The target was an NLPC/P60 domain-containing endopeptidase from an uncultured Caudovirales phage.

Target sequence: MEVSEIPAWCEAFIGLPYEPGGKTRDGLDCWGLFNLVWSEQFGRPLPDYDGIMWRKGASPAEVSAGASTYCSRFAIIPDGEERVGDAIMFRMRGHPFHVAMVIAPGWMLHVEEKTDSCVARYRSIHWETRIVNFYRYE

Starting binder sequence: NEEVKKVRAVLRDFKAVFIERAEELIEAAKKGSPESVYKVMEKELNSILKRHGMDYETFVKVQRSKEMFGDDDVEDFLDIFDDLEEAVNQ

The predicted pose of the binder on its target:
């Protein structure tokens, strides 16, 4: 018997528009969406992420350093041991990092530039080889 | 490293297939979605892997390793998916 593994609460976070540096339902970037879920669904606001992924004029090195500092607050999770709420870090062209949330085994919630937030598989030809790490906020 | 050489060969073959079929794949993605084309591309990749004697799990593991960090063939492979989606939106 196959049981739906995607939590029902995810529906509230699908279809939200992308906005660089965005932190609200009116516009979110990848970390903004991740933080929104923690605040609204898990009741635990995460530390401020400003300056991590996007700043006008930021160099790749500055973005990477900001991301490294922010991620130091997370535990690194071995591939295959990820669970709901964990972050998936992806390498991307033009932006060293993209983040998504694990919402079920093999499924993620994320938002990209020029698209609304959505659910996708991370064990796909498109995403799997981009995976850098899984992270858990404790 | 023998596995790295195989992965590079697979990536180059895949790039060549995409280049030969780019117009067709872009048209198909515009009619349906990039996701439908990804299934076709997965089939092509699996065929190439079989010819090189490598399974998908090993291909992914080696490609993600420190040895291949920043590898030009890896970056070209990843760029195919971004370029396809960009072309569809043009």
């Amino acid at each position: 018997m196959e049981v739906s593994e995607i939590p029902a609460w995810c529906e509230a976070f699908i279809g939200l528009p992308y906005e660089p540096g965005g932190k609200t339902r009116d516009g979110l970037d990848c970390w903004g969406l991740f933080n929104l879920v923690w605040s609204e669904q898990f009741g635990r606001p995460l530390p401020d992420y400003d300056g991590i992924m996007w700043r006008k004029g930021a160099s790749p090195a500055e973005v990477s350093a900001g991301a490294s500092t922010y991620c130091s607050r997370f535990a690194i999770i071995p591939d295959g041991e990820e669970r709901v709420g964990d972050a998936i870090m992806f390498r991307m062209r033009g932006h060293p990092f993209h983040v998504a949330m694990v919402i079920a085994p093999g499924w993620m919630l994320h938002v990209e530039e020029k698209t609304d937030s959505c659910v996708a598989r991370y064990r796909s030809i498109h995403w799997e080889t981009r995976i850098v790490n899984f992270y858990r906020y404790e | 490293n023998e596995e790295v050489k195989k992965v590079r060969a697979v990536l180059r073959d895949f790039k060549a297939v995409f280049i030969e079929r780019a117009e067709e794949l872009i048209e198909a993605a515009k009619k349906g979605s990039p996701e439908s084309v990804y299934k076709v591309m997965e089939k092509e990749l699996n065929s190439i892997l079989k010819r090189h004697g490598m399974d998908y799990e090993t291909f992914v593991k080696v490609q993600r390793s420190k040895e291949m960090f920043g590898d030009d063939d890896v970056e070209d492979f990843l760029d195919i998916f971004d370029d396809l989606e960009e072309a569809v939106n043009q």

All structures and binding outcomes here were predicted computationally, and none was measured experimentally.

## Step 1: E75->F

The binder change E75->F was predicted to enhance affinity. In helix 4, E75 had made no lasting contact with the target. The phenylalanine lay against target R91, M92 and R93, with a backbone hydrogen bond to the last. Binder loop residues M68 and F69 also gained backbone hydrogen bonds to target R91, and F69 reached target V132. The ring probably suited the nonpolar surface offered by methionine and the arginine stems. This variant became the template, the design on which further changes were made.

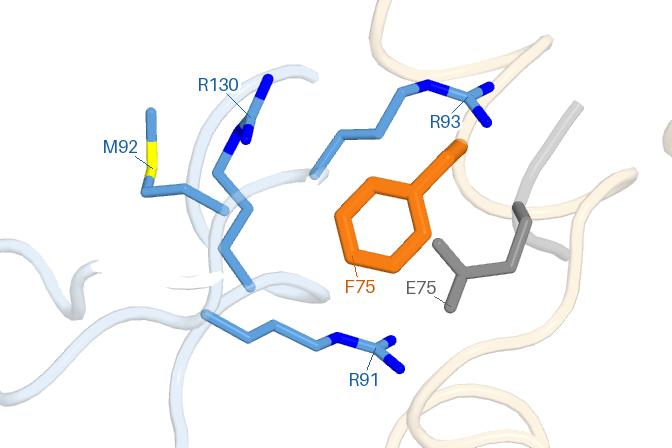
E75->F beside target R91, M92 and R93, with the old side chain gray, the new one orange and target residues blue. Here and below, any dashes link polar atoms that lie close in one sampled model; only those that persist from model to model count as bonds in the text.

## Step 2: V60->A, D76->N, D82->Y

Together, V60->A, D76->N and D82->Y appeared to impair predicted binding severely, leaving no reliable placement for the binder. In the template, V60 had rested on target E128 and T129, D76 had formed a salt bridge with target R93, and D82 had paired with target R130 and hydrogen-bonded to target H126. Removing two acids facing arginines was plausibly costly, although no single change could be blamed.

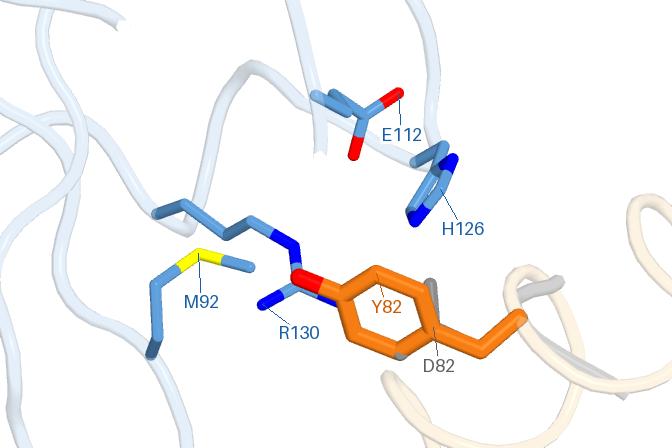
D82->Y, overlaid on the template's pose, near target H126 and R130.

## Step 3: F77->L, D79->V, D82->T

Modeled next were F77->L, D79->V and D82->T, which appeared to weaken binding greatly. Binder F77 had only grazed target I125, whereas binder D79 and D82 had formed salt bridges with target R93 and R130, respectively. No dependable complex emerged. Lost charge pairing was again a likely, though unisolated, cause.

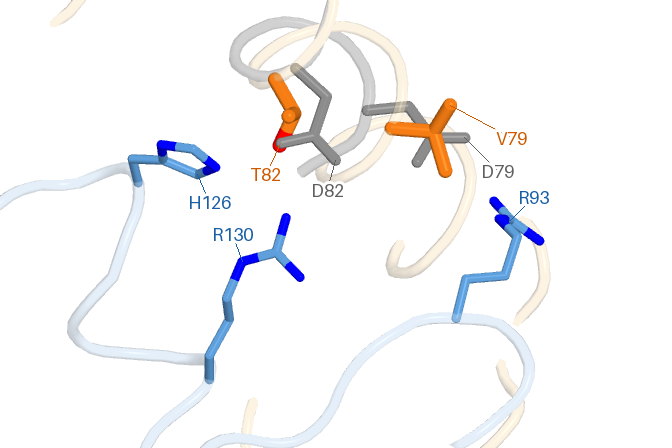
D82->T and D79->V, overlaid on the template's pose, near target R93, H126 and R130.

## Step 4: A29->G

For A29->G, the predicted consequence for complex formation was essentially nil. Neither residue at this helix 1 position made steady contact with the target, and the template kept its alanine.

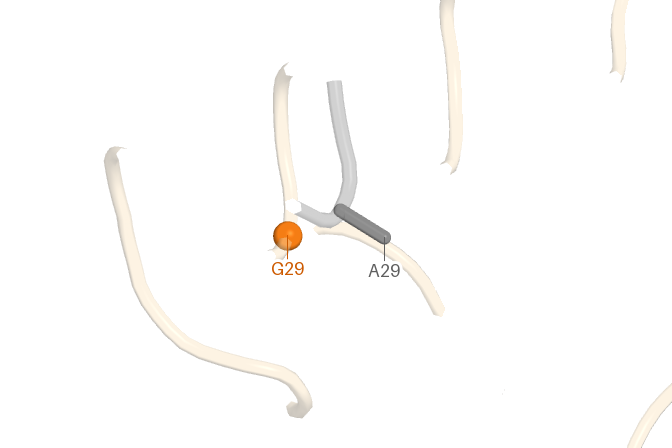
A29->G, with no target residue near enough to draw.

## Step 5: E42->K, R64->L, F69->M

The combination of E42->K, R64->L and F69->M was classed by prediction as strongly affinity-reducing, and the binder could not be placed with confidence. Binder E42 had leaned on target I125, and binder F69 on target R91 and V132. Binder R64 had formed a salt bridge with target D79, packed against target T129 and I131, and hydrogen-bonded to the latter's backbone. Any of the three changes could have been responsible.

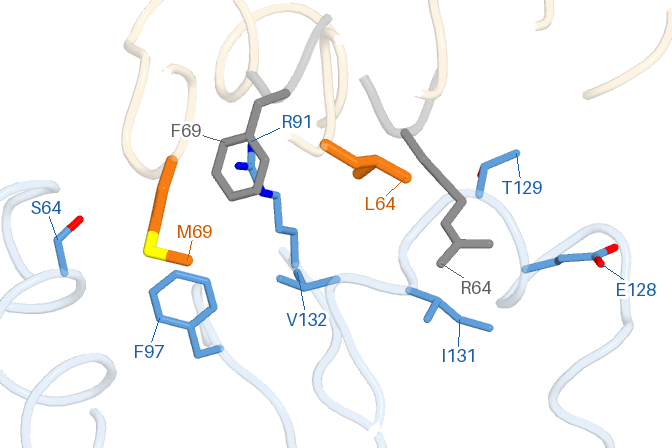
R64->L and F69->M near target R91, T129, I131 and V132.

## Step 6: L45->M, F75->L, L78->K

In the model, L45->M, F75->L and L78->K appeared to impair binding heavily, and no trustworthy arrangement was found. Binder L45 had touched target I125, F75 had covered target R91 through R93, and L78 had met target H126 and R130. Losing the ring or placing lysine beside an arginine could each have hurt, but their effects were not separated.

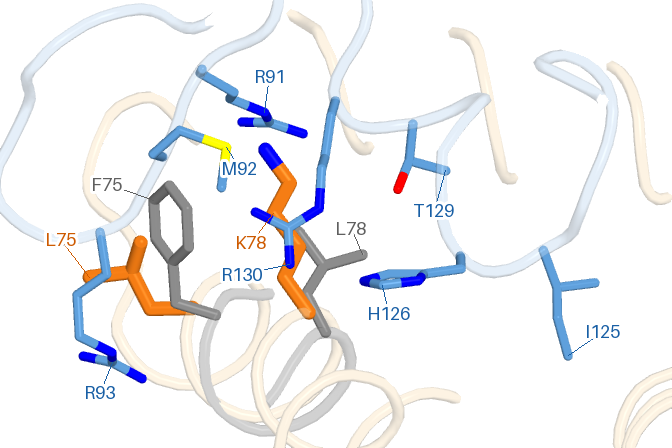
L78->K and F75->L, overlaid on the template's pose, near target R91, M92, R93, H126 and R130.

## Step 7: R64->L

Here R64->L was modeled alone, and it appeared to weaken binding drastically, with no convincing complex. This helix 3 change was therefore enough to produce a loss like that of step 5. Leucine could offer nonpolar packing, but neither the salt bridge to target D79 nor a side-chain hydrogen bond to the backbone of target I131, suggesting that these polar links mattered.

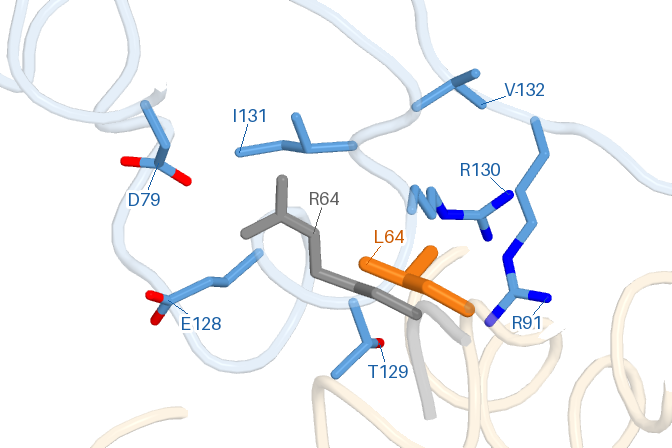
R64->L near target D79, T129 and I131.

## Step 8: R64->D

The computed consequence of R64->D was a large loss in complex formation, again without a reliable pose. Binder R64 had sat near the like-charged target R123, which an acid might have complemented. However, aspartate was much shorter and risked repelling target D79. Both replacements implied a need for arginine's reach and positive charge.

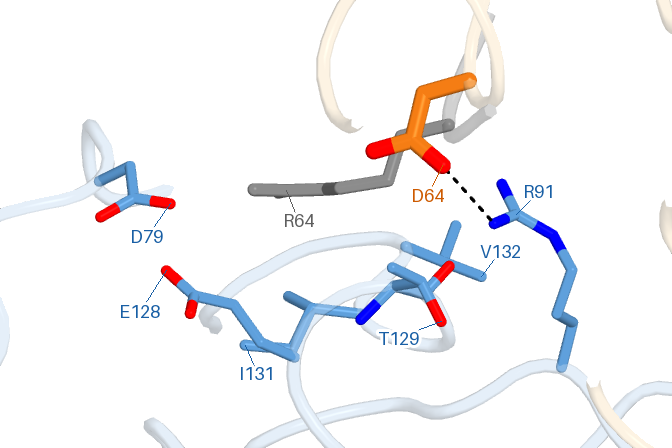
R64->D near target D79, T129 and I131.

## Step 9: L78->F

The L78->F mutant was predicted to be affinity-enhancing. Leucine had packed against target H126 and R130; phenylalanine contacted target R91, T129 and R130, with a backbone hydrogen bond to the last. Binder Q63 gained a hydrogen bond to target T129. The broader ring's packing apparently outweighed two losses: binder D72's salt bridge to target R93 and binder D82's hydrogen bond to target H126. F78 joined F75 in the template.

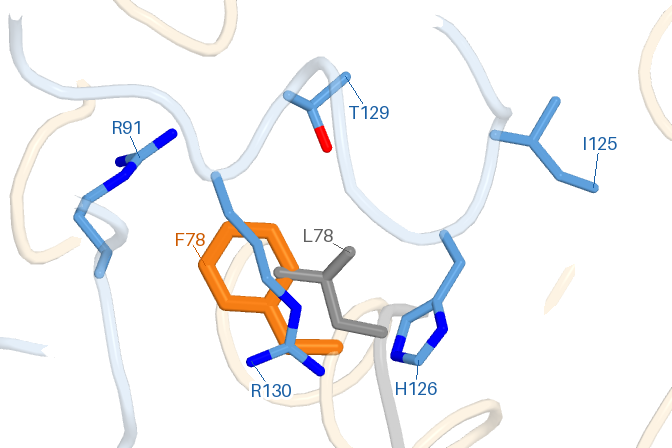
L78->F among target R91, H126, T129 and R130.

## Step 10: M68->E, L84->F, E85->R

Combining M68->E, L84->F and E85->R appeared to impair predicted binding sharply. Binder R85 replaced a like-charge approach to target E112 with a salt bridge, and position 84 made no steady target contact either way. In the binder loop, however, positions 68 and 69 lost their backbone hydrogen bonds to target R91, and F69 left target V132. Binder Q63 also lost its hydrogen bond to target T129. One attractive new contact did not rescue the combination.

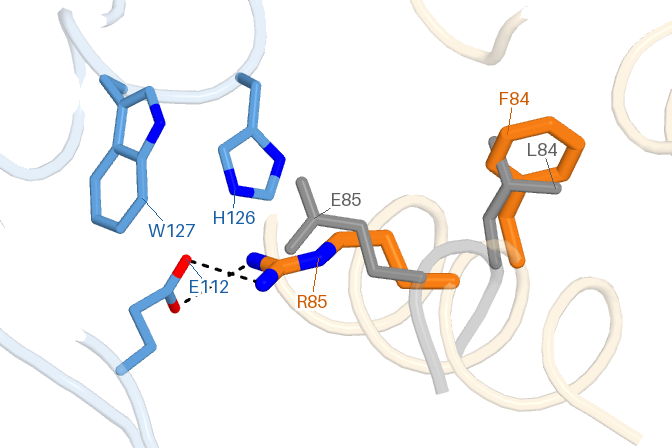
E85->R and L84->F near target E112, H126 and W127.

## Step 11: Y38->L

When Y38->L was modeled, binding appeared largely unaffected. In helix 2, tyrosine had merely brushed target I125 and H126. Leucine settled against target I125, while binder E85 lost its hydrogen bond to target H126. These differences may have offset each other, and the template stayed unchanged.

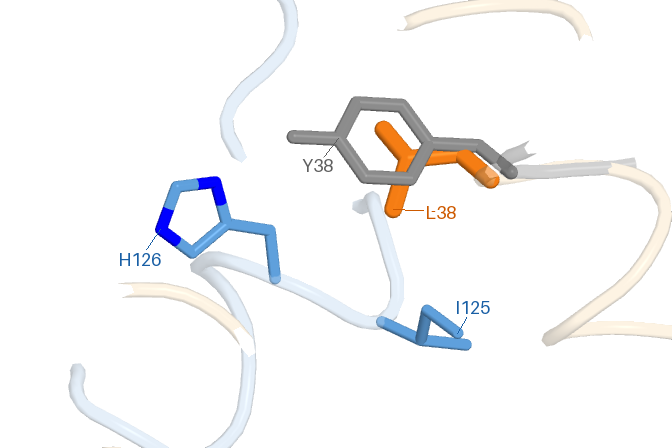
Y38->L beside target I125 and H126.

## Step 12: M68->E

On its own, M68->E brought a large predicted loss in complex formation. As in step 10, binder positions 68 and 69 lost their backbone hydrogen bonds to target R91, and Q63 lost its bond to target T129. Since M68 had bonded through the backbone, its side chain probably helped indirectly by holding the loop in shape. This change alone could have accounted for step 10.

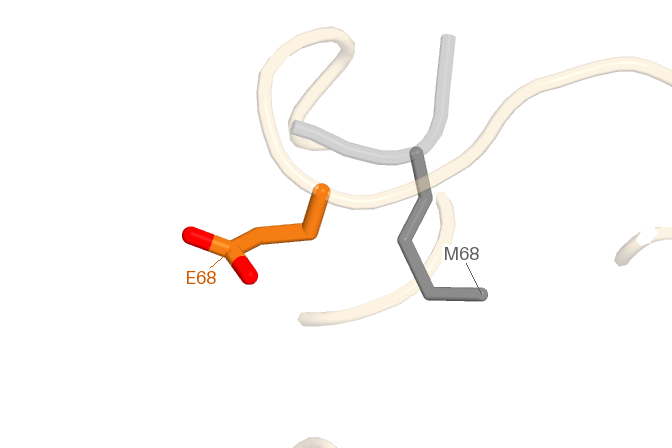
M68->E, with no target residue within drawing range.

## Step 13: V40->E

The V40->E mutant was predicted to reduce affinity markedly, and its placement was uncertain. V40, in helix 2, had made no steady target contact, so the contacts did not explain the result. The added charge may have disturbed the binder's own fold.

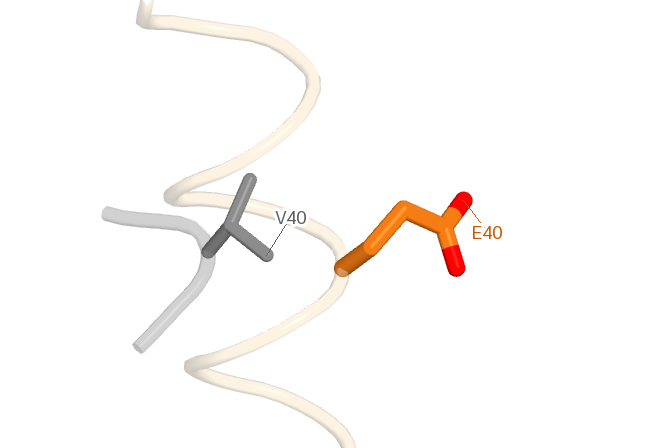
V40->E, overlaid on the template's pose, with no target residue close enough to show.

## Step 14: Y56->K

Y56->K appeared to impair modeled binding severely, yielding no credible complex. From helix 3, the tyrosine had packed against target I125 and hydrogen-bonded to target E128. Lysine could in principle have paired with that glutamate, but charge seemed a poor substitute for a rigid ring bearing a hydroxyl.

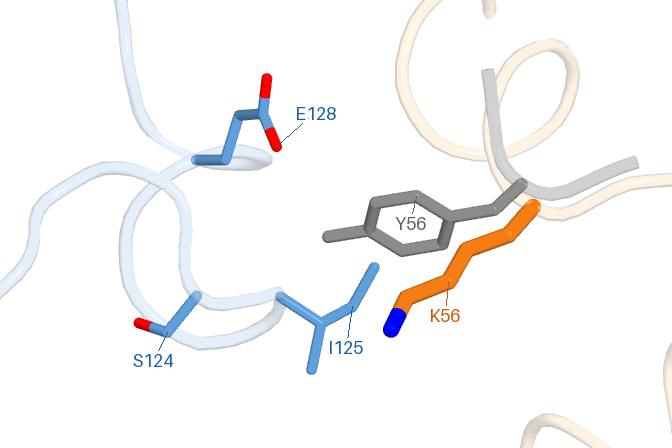
Y56->K near target S124, I125 and E128.

## Step 15: E67->A

The change modeled in this case was E67->A, and it appeared to leave binding about the same. Neither side chain at this loop position engaged the target consistently, and the change was not carried forward.

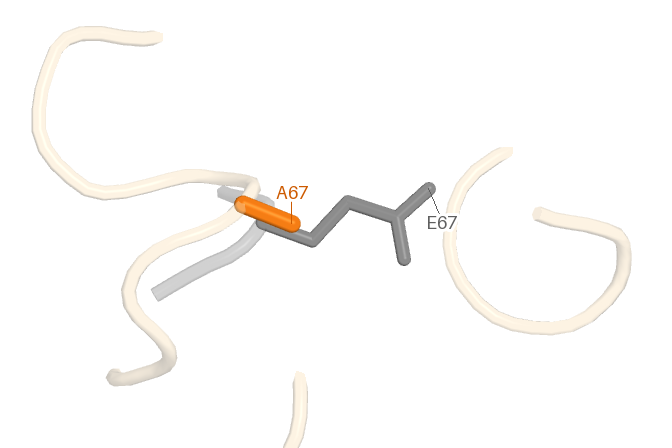
E67->A, with no target residue near enough to include.

## Step 16: Y38->L, E85->R, N89->L

For Y38->L, E85->R and N89->L together, the predicted consequence was a gain in complex formation. Binder E85 had contacted target H126 but faced the like charge of target E112. Arginine instead formed a salt bridge with that glutamate and hydrogen-bonded to target T115 and the backbone of target E113. Binder N89 had only skimmed target T115, whereas leucine packed against both it and target K114. Binder L38 scarcely reached target I125, and F75 lost its backbone hydrogen bond to target R93.

Given step 11, the two helix 4 changes were the likelier contributors, although neither was tested alone. All three entered the template.

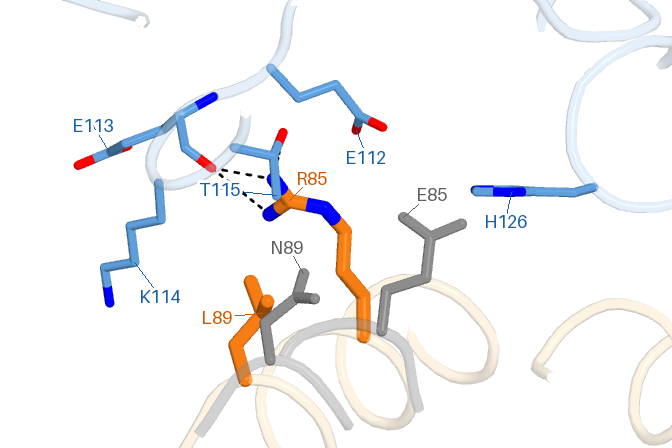
E85->R and N89->L beside target E112, E113, K114 and T115.

## Step 17: M68->Q

The M68->Q mutant was predicted to be strongly affinity-reducing. The binder shifted, bringing its L38 against target H126 and its F78 against target I125 and H126. Meanwhile, binder positions 63, 68 and 69 lost their backbone hydrogen bonds to target R91, and Q63 lost its bond to target T129. Because neutral glutamine was also damaging, the loss of methionine's nonpolar side chain seemed a better explanation for step 12 than charge alone.

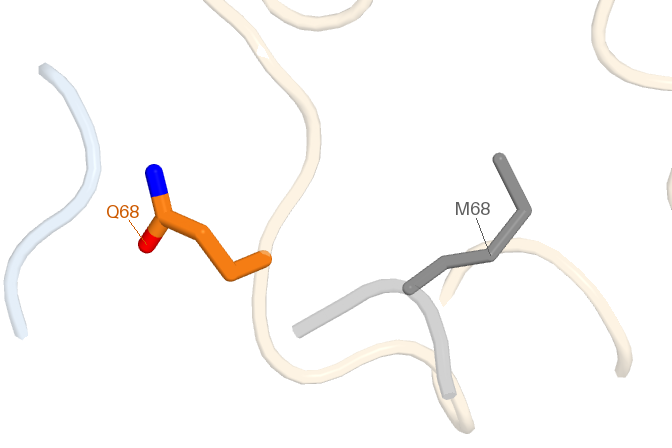
M68->Q, with the template laid onto the variant's pose and no target residue close enough to draw.

## The final design

The best design came from step 16 and carried Y38->L, E75->F, L78->F, E85->R and N89->L. It was predicted to bind far better than the starting binder, with a confidently modeled interface.

Final sequence: NEEVKKVRAVLRDFKAVFIERAEELIEAAKKGSPESVLKVMEKELNSILKRHGMDYETFVKVQRSKEMFGDDDVFDFFDIFDDLREAVLQ

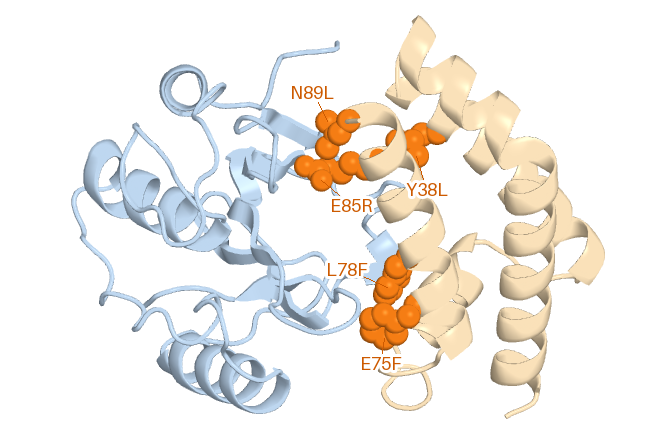
The whole final complex, with the target pale blue, the binder pale orange and side chains differing from the start as orange spheres.

The predictions favored aromatic rings at binder positions 75 and 78, against target R91 through R93, T129 and R130. They also favored keeping binder R64 opposite target D79, Y56 against target I125 and E128, and M68 in the loop that bonded to target R91. Evidence from combined changes supported binder acids at 76, 79 and 82 facing target R93 and R130, arginine at 85 facing target E112, and leucine at 89 against target K114 and T115.

The predictions disfavored leucine or aspartate at binder position 64, lysine at 56, glutamate or glutamine at 68, and glutamate at 40, even though that position made no steady contact with the target.